# Replacements in an Antibody Fv Facing an Lrp/AsnC Ligand-Binding Domain

The target is the Lrp/AsnC ligand binding domain-containing protein from Asanoa; the sequence shown may be one domain of it.

Target: MSGEVEAVVLVWLNHTKDAPCLEAYLARRPEVVDAWWVAADSDAVVRVRCQDMAALDGLVRGLRHHAGAGRTLTHLVLRPFDLHRSRSWHEPLGSHPVTTHVVATAAALH

Starting antibody Fv, heavy and light variable domains: VH: QVQLKQSGPGLVQPSQSLSITCTVSGFSLTDYDVHWVRQSPGKGLEWLGVIEYDGNKYYNTPFTSRLSINKDNSKSQVFFKMNSLQSNDTAIYYCARFSLTYTDESQYWGQGTLVTVSA VL: DILLTQSPVILSVSPGERVSFSCRASQSIKIFLHWYQQRTNGSPRLLIKYAEHLVDGIPSRFSGSGSGTDFTLSINSVESEDIADYYCQQAKSDRFTFGAGTKLELK

In silico complex, binder last:
């Protein structure tokens, strides 16, 4: 049983050359569950699980102060969709249906 | 101006404790990590540990049982304590603030504290 | 723990020669390796970050390459001011590690 907080954090880098700095920071943080470079207004999307809101705040401040993030936008995860699907995008084409997972963002809720 | 100023004794008896205070100015300890590094003739540069902006701490593995790093953000002070010193702990001990981002490559070192552990 | 092995221990070269410093990690550290120079009685100076990025103010004769476990620092034409100890440092983990260093000296 967990009182953890889950969030999706959108990241804008100060400079594109900060990409290694962001990667290094994310690799060191156990709170980071997933992260992606994205083709969007933001540069990256980071999914995190923190023990509480204070830990989430600390991680987000670290992105801005030490990981080269000039701007962040944090979306708290209220509850996941229950899609009852397997994730298959690592399997060869033609062996199983491709399953798509949905990520919620604050921009999607506007 | 960013400064890190170190204070503490330079001569330590074997098995005694070392305490060094690093007093910072020109920045907030809530925004920056402070690292500790020592340098000895036998081992060169040796990273000892860090206290991060948010209070998380990491120590180099050989020192985890005898090293303690703490800070007081309101006093702008970082406290380094190492127990059970032996002669091979004779070194210059530094506190430092450094960053590796593209927009901030700054590195600031304390003046160093020469610690001699008498035989 | 991630161990860094630097070789050789000492490099002796003539002015103007090209020189290379080796750093090998005990496990993959991707690109999370940095190079420092330390002159006698000086503080360490960051030269290269993230394997290949030259820090502002460092002469262009310095370069870095590599990824994974094998990394190289190079000076394409050694000058007398380059006499120093050179250290690699990994920052992949939350516990940093330095190599033991390579001493550069002139013949």
């Amino acid at each position: 049983m967990s009182g953890e907080v889950e969030a999706v954090v959108l990241v804008w880098l100060n400079h594109t050359k900060d990409a290694p700095c962001l990667e290094a920071y994310l690799a060191r943080r156990p709170e980071v569950v997933d992260a992606w470079w994205v083709a969007a207004d933001s540069d990256a999307v980071v999914r995190v699980r923190c023990q509480d809101m204070a830990a989430l705040d600390g991680l987000v401040r670290g992105l801005r102060h030490h990981a080269g993030a000039g701007r962040t936008l944090t979306h708290l995860v209220l509850r996941p969709f229950d899609l009852h699907r397997s994730r298959s995008w690592h399997e060869p084409l033609g062996s199983h249906p491709v399953t798509t997972h949905v990520v919620a963002t604050a921009a999607a809720l506007h | 101006q960013v400064q890190l100023k170190q204070s503490g004794p330079g001569l330590v008896q074997p098995s005694q404790s070392l305490s060094i205070t690093c007093t910072v100015s020109g920045f907030s300890l809530t925004d920056y990590d402070v690292h500790w590094v020592r340098q000895s003739p036998g081992k060169g540069l040796e990273w000892l540990g860090v206290i991060e902006y948010d209070g998380n701490k990491y120590y180099n593995t050989p020192f985890t049982s005898r090293l303690s790093i703490n800070k007081d953000n309101s006093k702008s002070q970082v406290f380094f304590k190492m127990n059970s010193l032996q002669s091979n702990d004779t070194a210059i001990y530094y506190c430092a603030r450094f960053s590796l981002t593209y927009t901030d490559e700054s590195q600031y070192w304390g003046q160093g504290t020469l610690v001699t552990v008498s035989a | 723990d991630i161990l860094l092995t630097q070789s050789p221990v000492i490099l002796s070269v003539s002015p103007g020669e090209r020189v290379s410093f080796s750093c090998r990690a005990s496990q993959s550290i991707k690109i999370f390796l940095h190079w420092y120079q330390q002159r006698t009685n000086g503080s360490p100076r960051l030269l290269i970050k993230y394997a290949e990025h030259l820090v502002d103010g460092i002469p262009s004769r310095f370069s870095g390459s590599g990824s994974g476990t094998d990394f190289t620092l190079s000076i394409n034409s050694v000058e007398s001011e380059d006499i120093a100890d050179y250290y690699c440092q990994q920052a992949k983990s939350d516990r940093f590690t330095f190599g033991a260093g390579t001493k550069l000296e002139l013949k």

Structures and rankings alike were computed, and no predicted change in binding was checked by measurement.

## Trial 1: heavy Tyr53→Lys and heavy Tyr102→Gly

Trial 1 made two replacements in the template, the best design so far, which here was the starting antibody: Tyr53→Lys in CDR-H2 and Tyr102→Gly in CDR-H3. The variant ranked far lower, and the template stayed as it was. Residues are numbered sequentially along each chain.

In the template, heavy Tyr53 hydrogen-bonded to the backbone of the target's Gly58 and Gly62 and lay against Gly58, Arg61, Gly62 and His66. Heavy Tyr102 covered target residues His15, Lys17 and Asp18, and its own backbone hydrogen-bonded to Asp18. The variant's placement on the target could not be modelled reliably, so its new contacts are unknown. A likely factor is that Lys53 brought positive charge towards Arg61 while Gly102 removed a whole side chain, though the pair cannot be separated.

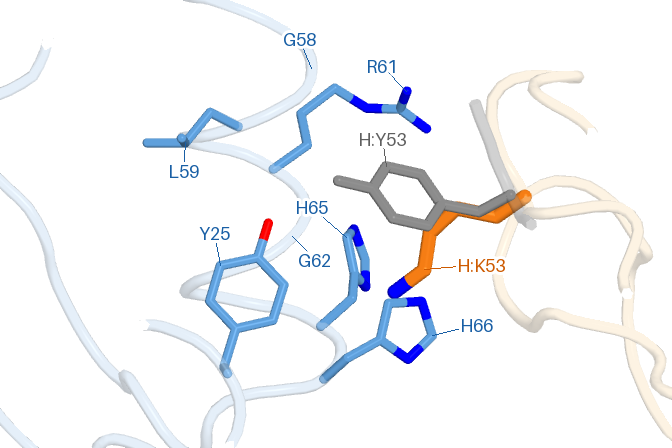
Close-up of heavy Tyr53→Lys laid onto the earlier design's pose, with the old side chain gray, the new one orange and target residues such as Gly58, Arg61, Gly62 and His66 blue. The close-ups each come from a single predicted structure, whose polar contacts are dashed; the text counts only contacts that most of the models share.

## Trial 2: heavy Tyr53→Thr and heavy Tyr102→Leu

The same two positions changed again, this time to Thr53 and Leu102. This variant also ranked far lower than the template, which was kept.

The contacts at stake were those of Trial 1: heavy Tyr53 over the target's glycines, Arg61 and His66, and heavy Tyr102 over His15, Lys17 and Asp18. Once more the model did not settle on a dependable placement. Neither replacement was aromatic, and the loss of both rings probably mattered, but the trial does not show which loss cost more.

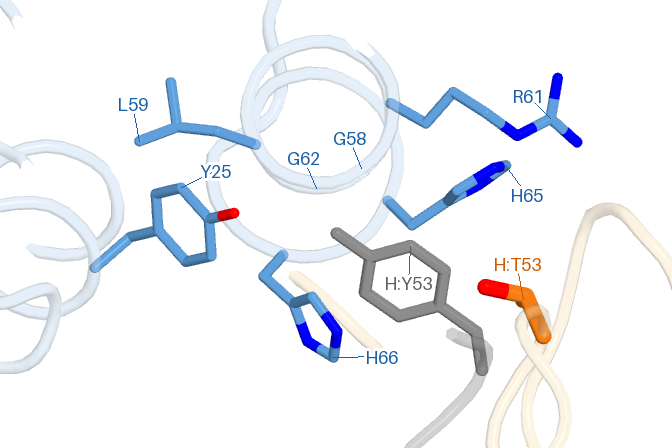
Close-up of heavy Tyr53→Thr, with target residues including Gly58, Arg61, Gly62 and His66.

## Trial 3: heavy Tyr53→Ala, heavy Asp54→Gly, heavy Thr101→Ser and light Asp94→Thr

Four replacements were combined here: Tyr53→Ala, Asp54→Gly and Thr101→Ser in the heavy chain, and Asp94→Thr in the light chain. The result ranked far lower, so nothing was carried forward.

Heavy Tyr53 had the most to lose, as described above. Heavy Thr101 had rested against the target's His66, while heavy Asp54 only grazed Arg29 and Gly58, and light Asp94 only grazed Arg28. No reliable pose emerged for the variant. Ala53 was probably too small to replace the tyrosine's contact surface, although the other three changes may have contributed.

## Trial 4: heavy Tyr32→Phe, heavy Tyr53→Trp, heavy Asn56→Pro and heavy Tyr102→Phe

All four replacements fell in the heavy chain: Tyr32→Phe, Tyr53→Trp, Asn56→Pro and Tyr102→Phe. The variant ranked lower than the template, without the very large drop of the earlier trials.

Aromatic rings were kept at positions 32, 53 and 102. In the template, Tyr32 had no steady contact with the target and Asn56 only skimmed its Arg29, so the established contacts were those of Tyr53 and Tyr102. The new pose was too uncertain to read. The bulk of Trp53, the loss of hydroxyls and the rigid proline are all possible causes, and the trial does not choose between them.

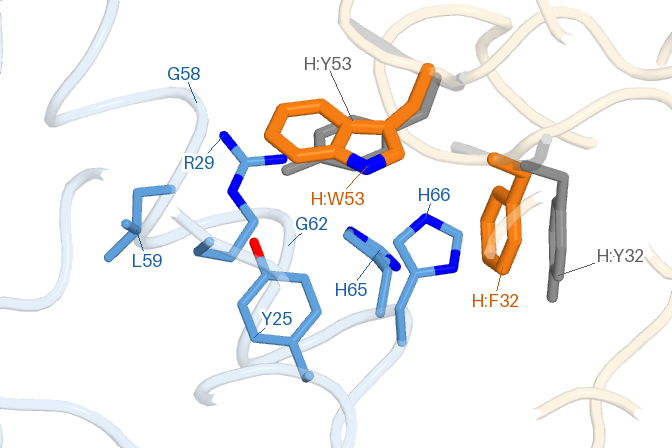
Close-up of heavy Tyr53→Trp and Tyr32→Phe, with target residues including Tyr25, Arg29, Gly58 and His66.

## Trial 5: heavy Tyr102→Ser, light Ile31→Val, light Tyr50→Met and light Ser93→Leu

This trial joined heavy Tyr102→Ser to three light-chain replacements: Ile31→Val, Tyr50→Met and Ser93→Leu. It ranked lower, and the template was unchanged.

Heavy Tyr102 had covered the target's His15, Lys17 and Asp18, and light Tyr50 had lain against Cys21. Light Ile31 made slight contact with Pro20, while light Ser93 had no steady partner. With no trustworthy placement for the variant, the new contacts cannot be compared. The removal of two aromatic rings is a plausible cause, but not an isolated one.

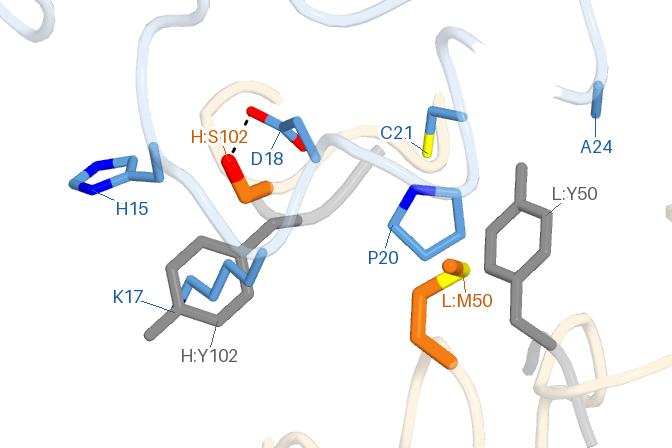
Close-up of heavy Tyr102→Ser and light Tyr50→Met, with target residues including His15, Lys17, Asp18 and Cys21.

## Trial 6: light Lys92→Leu

A single replacement in CDR-L3, light Lys92→Leu, ranked level with the template. It was not carried forward.

Lys92 had made no steady contact with the target, and Leu92 did no more than brush Ala24. With so little contact before or after, a flat result is unsurprising: the side chain probably sat at the margin of the interface.

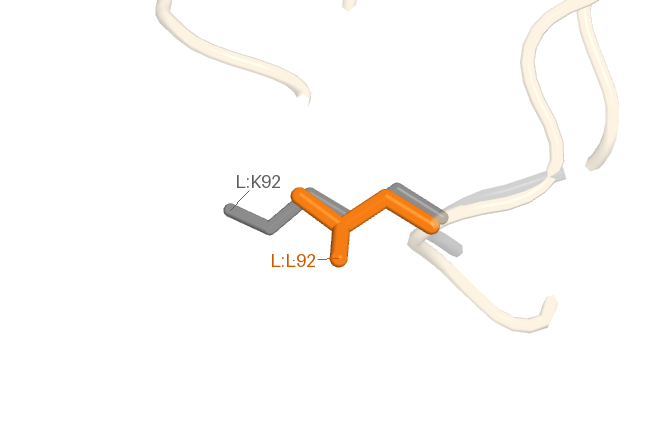
Close-up of light Lys92→Leu, with the old binder laid onto the new pose and no target residue close enough to be drawn.

## Trial 7: light His53→Gln

Another single replacement, light His53→Gln in CDR-L2, ranked far higher than the template. Gln53 was carried forward.

His53 had no steady contact with the target. The Gln53 side chain hydrogen-bonded to the backbone of Lys17 and lay against that residue. Elsewhere, heavy Tyr32 came to rest on His66, whereas heavy Tyr53 lost its hydrogen bond to the Gly62 backbone and heavy Asp54 moved near the like-charged Glu31. The likeliest reason for the gain is that a neutral, polar amide suited the exposed backbone at Lys17.

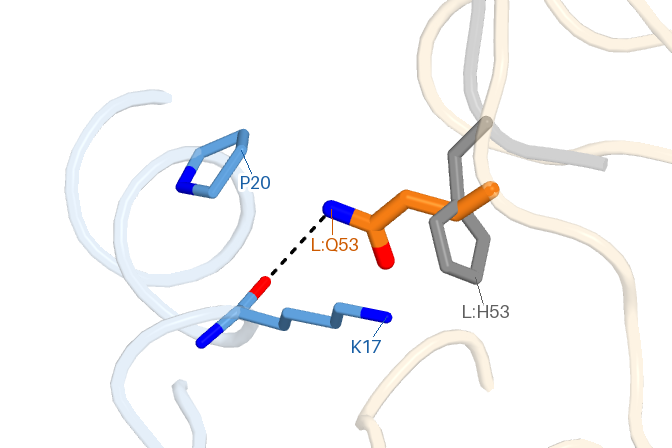
Close-up of light His53→Gln, with target residues Lys17 and Pro20.

## Trial 8: heavy Asp31→Leu, heavy Thr101→Gln, light Tyr50→Met and light Gln53→Trp

Two heavy-chain replacements, Asp31→Leu and Thr101→Gln, were combined with light Tyr50→Met and light Gln53→Trp. The variant ranked far lower, and the template kept Gln53.

Heavy Leu31 lost the salt bridge that Asp31 had made with the target's Arg61, though it still packed there. Heavy Gln101 gained hydrogen bonds to the backbone of His65 and Gly68. On the light chain, Met50 lost the contact with Pro20 and Cys21, and Trp53 lost the one with Lys17. Salt bridges from heavy Glu52 to Arg29 and from light Lys30 to Glu23 also disappeared. The lost charge pairs and light-chain contacts probably outweighed the new hydrogen bonds, but no single replacement can be blamed.

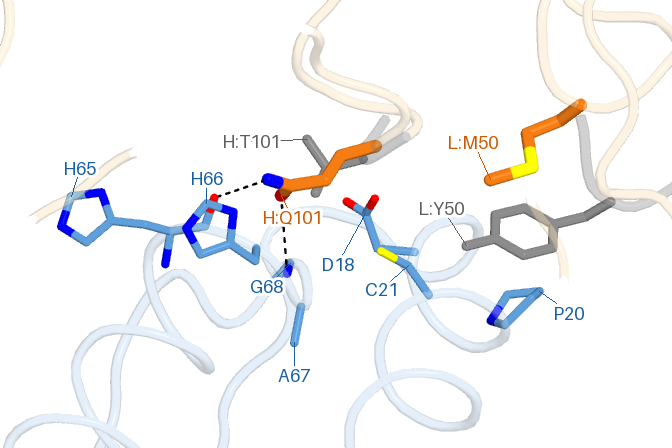
Close-up of heavy Thr101→Gln and light Tyr50→Met, with target residues including Pro20, Cys21, His65 and Gly68.

## Trial 9: light Phe32→Gln

Light Phe32→Gln, a lone replacement in CDR-L1, ranked lower. Phe32 stayed in the template.

Phe32 had packed against the target's Pro20, Glu23 and Ala24. Gln32 exchanged that contact for a side-chain hydrogen bond to the Pro20 backbone, and heavy Thr101 lost its contact with His66. The likely lesson is that this patch, with Pro20 and Ala24 in it, favored a nonpolar aromatic ring over a polar amide.

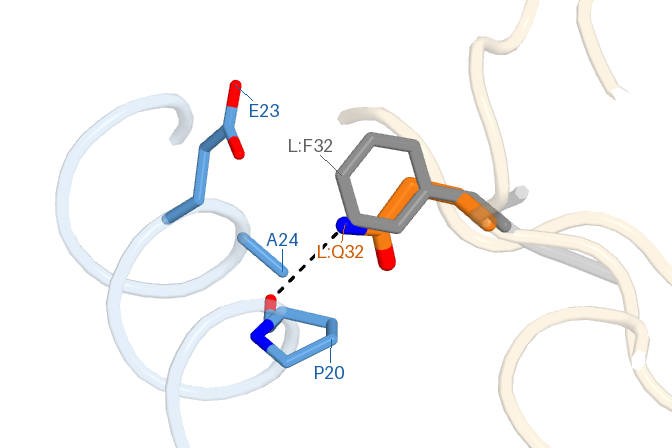
Close-up of light Phe32→Gln, with target residues Pro20, Glu23 and Ala24.

## Trial 10: heavy Thr103→Glu and light Asp94→Asn

Heavy Thr103→Glu and light Asp94→Asn were made together. The pair ranked higher, and both entered the template.

Heavy Glu103 kept the contact with the target's Asn14 that Thr103 had made. The visible gain was on the light chain: Asp94 had no steady contact, whereas Asn94 hydrogen-bonded to the Arg28 backbone and packed against that residue. Heavy Tyr32 lost its contact with His66, and heavy Glu52 lost a salt bridge with Arg28. The new Asn94 contacts probably helped, but Glu103 was never tested apart from them.

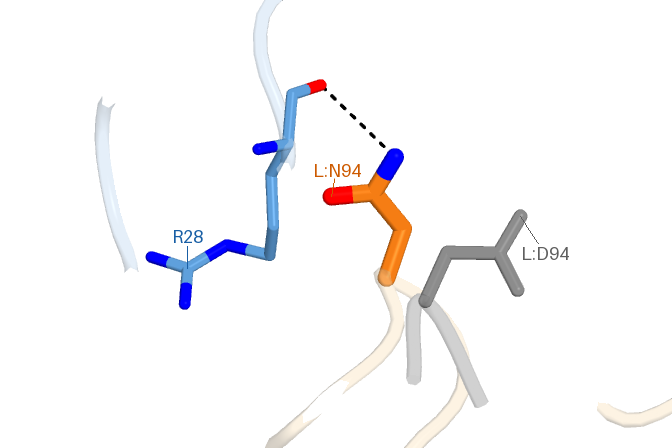
Close-up of light Asp94→Asn, with target residue Arg28.

## Trial 11: heavy Asp31→Gln, light Ile31→Asp, light Phe32→Leu and light Lys92→Thr

Heavy Asp31→Gln was combined with light Ile31→Asp, Phe32→Leu and Lys92→Thr. This set ranked lower, leaving the template as it was.

Heavy Gln31 kept the backbone hydrogen bond to the target's His66 but lost the salt bridge with Arg61 and the packing on His65. Light Asp31 barely met Pro20, which Ile31 had covered. Light Leu32 still touched Pro20 and Ala24, and position 92 remained peripheral. Light Asn94 no longer packed against Arg28, although heavy Glu52 regained its salt bridge there. Lost charge pairing and a charged group beside Pro20 may both have hurt.

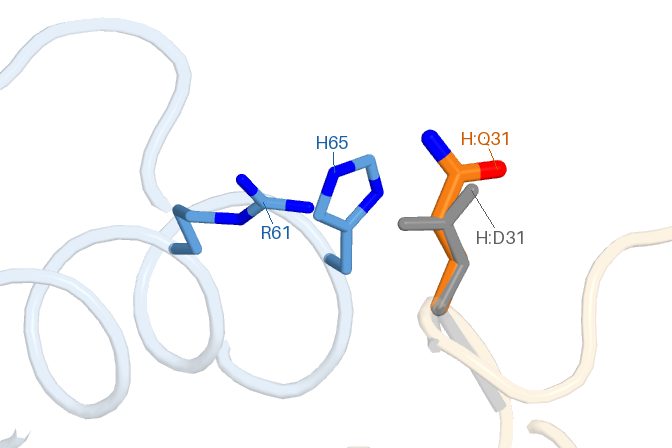
Close-up of heavy Asp31→Gln, with target residues Arg61 and His65.

## Trial 12: heavy Gly55→Asp

Heavy Gly55→Asp, made alone in CDR-H2, left the ranking essentially where it was. The template kept Gly55.

Neither Gly55 nor Asp55 had a steady contact with the target, which fits a replacement that changed little.

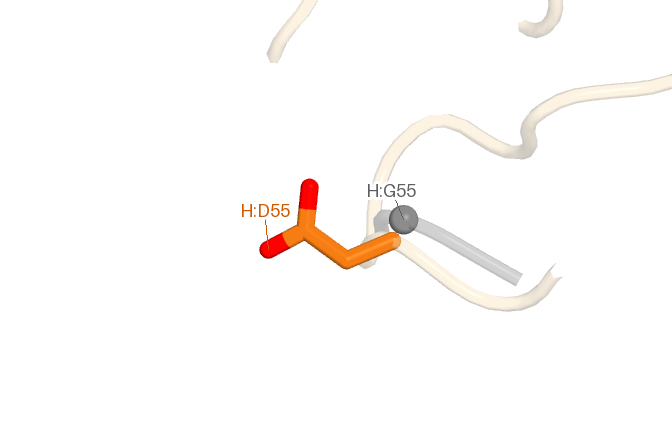
Close-up of heavy Gly55→Asp, with no target residue close enough to be drawn.

## Trial 13: heavy Gly55→Asp, heavy Leu100→Phe, light Ala91→Val and light Ser93→Thr

Heavy Gly55→Asp returned, now with heavy Leu100→Phe, light Ala91→Val and light Ser93→Thr. Together they ranked higher, and all four were carried forward.

Asp55 again had no steady contact, and heavy Phe100 only skimmed the target's Cys21. The clearer changes lay around Arg28: the backbone of light Val91 hydrogen-bonded to it, and light Phe96, itself unchanged, packed against it. Thr93 touched Arg28 as lightly as Ser93 had. Since Gly55→Asp was neutral alone, the gain probably came from the other three, though their shares are unknown.

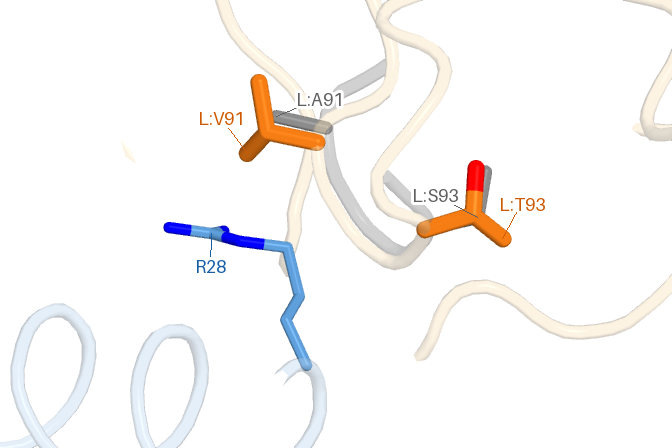
Close-up of light Ala91→Val and Ser93→Thr, with target residue Arg28.

## Trial 14: heavy Tyr32→Arg, heavy Glu103→Asp, light Tyr50→Leu and light Val91→Ile

Heavy Tyr32→Arg and Glu103→Asp were paired with light Tyr50→Leu and Val91→Ile. The variant ranked lower and was set aside.

Heavy Arg32 exchanged packing on the target's His66 for a hydrogen bond to the His65 backbone. Heavy Asp103 moved from Asn14 to His15, gaining a hydrogen bond there. Light Leu50 still covered Pro20 and Cys21, and Ile91 kept the backbone hydrogen bond to Arg28. One possible cause is the positive charge of Arg32 on a target surface already rich in arginine and histidine.

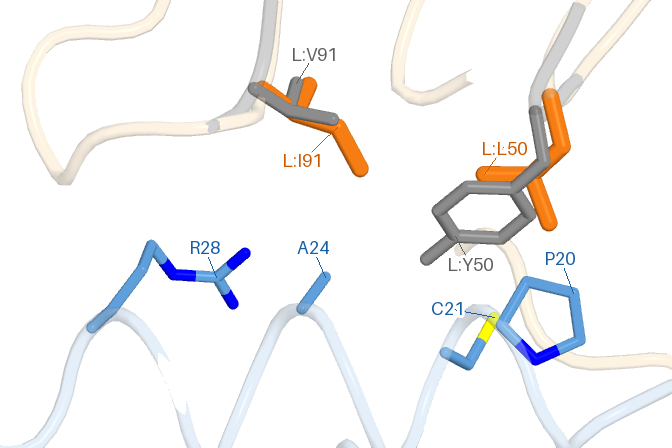
Close-up of light Tyr50→Leu and Val91→Ile, with target residues Pro20, Cys21, Ala24 and Arg28.

## Trial 15: heavy Thr101→Lys

Heavy Thr101→Lys was tried alone in CDR-H3. It ranked lower, so Thr101 remained.

Thr101 had made only light contact with several target residues, among them His66 and Gly68. Lys101 gained a hydrogen bond to the His65 backbone and packed on both histidines, while light Gln53 lost its hydrogen bond to the Lys17 backbone. More contact at position 101 therefore did not mean a better ranking, perhaps because the added positive charge suited this basic surface poorly.

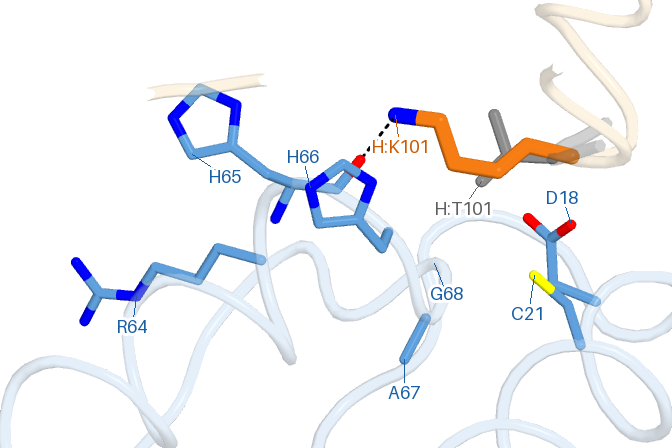
Close-up of heavy Thr101→Lys, with target residues including Arg64, His65, His66 and Gly68.

## Trial 16: heavy Tyr53→Phe and heavy Asp54→Thr

Heavy Tyr53→Phe and Asp54→Thr were made side by side in CDR-H2. The variant ranked about level with the template, which was retained.

Phe53 gave up hydrogen bonds to the target's Tyr25 and to the backbone of Gly58 and Gly62, but still packed on both glycines and His66. Thr54 lost the salt bridge with Arg29 and also left behind the like charge of Glu31; light Asn94 gained a hydrogen bond to Arg29. The retained aromatic packing may explain much of the tolerance.

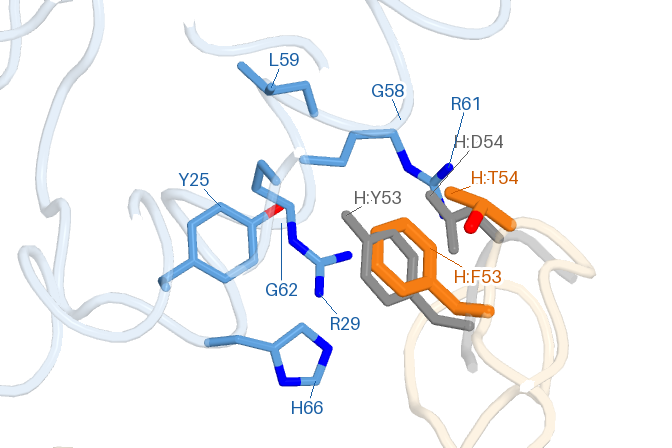
Close-up of heavy Tyr53→Phe and Asp54→Thr, with target residues including Tyr25, Arg29, Gly58 and His66.

## Trial 17: heavy Tyr53→Phe and light Ile31→Thr

Heavy Tyr53→Phe came back, this time with light Ile31→Thr. Again the ranking was much the same, and neither replacement was kept.

Phe53 showed the same exchange, losing hydrogen bonds while keeping its packing. Light Thr31 only grazed the target's Pro20, which Ile31 had covered, and heavy Thr101 packed on His66. Across two different pairings, the ring at heavy 53 appeared to matter more than its hydroxyl.

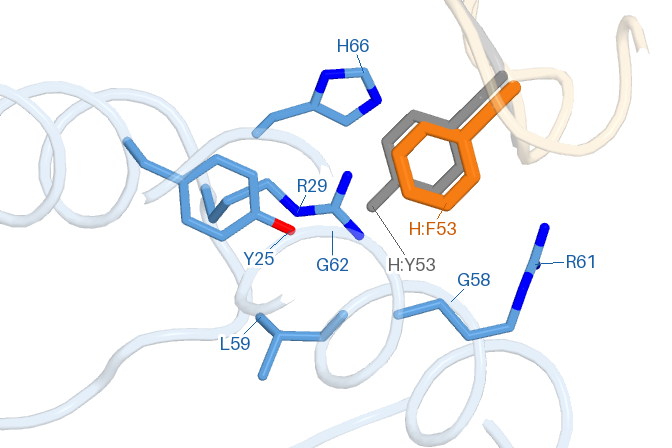
Close-up of heavy Tyr53→Phe, with target residues including Tyr25, Gly58, Gly62 and His66.

## Trial 18: heavy Thr30→Asp, heavy Phe100→Val, heavy Glu103→Thr and light Asn94→His

The heavy chain took Thr30→Asp, Phe100→Val and Glu103→Thr, and the light chain took Asn94→His. This variant ranked lower than the template.

Its listed contacts hardly moved. Heavy Asp30 kept the backbone hydrogen bond to the target's Arg61, Val100 still skimmed Cys21, and Thr103 still packed on Asn14. Light His94 kept both the hydrogen bond to the Arg28 backbone and the packing there. The contacts do not explain the drop.

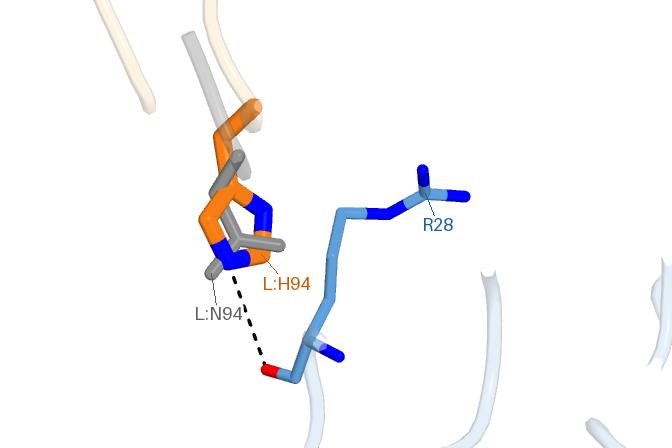
Close-up of light Asn94→His, with target residue Arg28.

## The resulting design

The best design was the template that emerged from Trial 13. It carried heavy Gly55→Asp, Leu100→Phe and Thr103→Glu, with light His53→Gln, Ala91→Val, Ser93→Thr and Asp94→Asn. It ranked far higher than the starting antibody, and its modelled interface was confident.

Final antibody Fv, heavy and light variable domains: VH: QVQLKQSGPGLVQPSQSLSITCTVSGFSLTDYDVHWVRQSPGKGLEWLGVIEYDDNKYYNTPFTSRLSINKDNSKSQVFFKMNSLQSNDTAIYYCARFSFTYEDESQYWGQGTLVTVSA VL: DILLTQSPVILSVSPGERVSFSCRASQSIKIFLHWYQQRTNGSPRLLIKYAEQLVDGIPSRFSGSGSGTDFTLSINSVESEDIADYYCQQVKTNRFTFGAGTKLELK

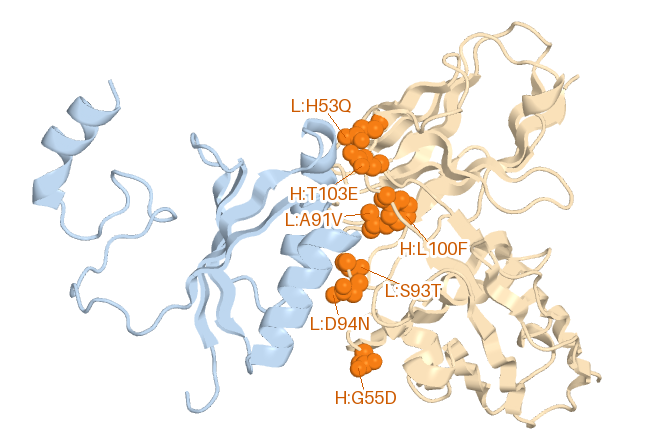
The whole final complex, with the target pale blue, the binder pale orange and the side chains that differ from the start shown as orange spheres.

## What this target wants from a binder

The predictions favored an aromatic side chain at heavy 53, over the target's Gly58, Gly62 and His66. Phe held level with Tyr in two pairings, while Lys, Thr, Ala and Trp all appeared in sets that ranked lower. Tyr also looked the safest choice at heavy 102, against His15 and Lys17, although Gly, Leu, Phe and Ser were only tried there alongside other changes.

On the light chain, Gln53 had the clearest support: alone, it brought a large gain and reached the Lys17 backbone. Phe32 was favored against Pro20, Glu23 and Ala24, since Gln alone ranked lower. Tyr50 should probably stay over Pro20 and Cys21, but Met and Leu were never isolated. Around Arg28, Asn94 and Val91 came with gains, each in company. His94 kept the same contacts within a set that fell, so those contacts alone do not guarantee a good ranking.

Charge deserved care. Heavy Glu52 and light Lys30 paired with Arg29 and Glu23 and were never replaced, so keeping them is prudent rather than proven. Heavy Asp31 also looked worth keeping, though its replacements came in groups. Added positive charge near the target's arginines and histidines is best avoided: Lys101 ranked lower alone, and Lys53 and Arg32 fell within sets. Heavy 55 and light 92 seemed to offer little by themselves, as single replacements there left the ranking level.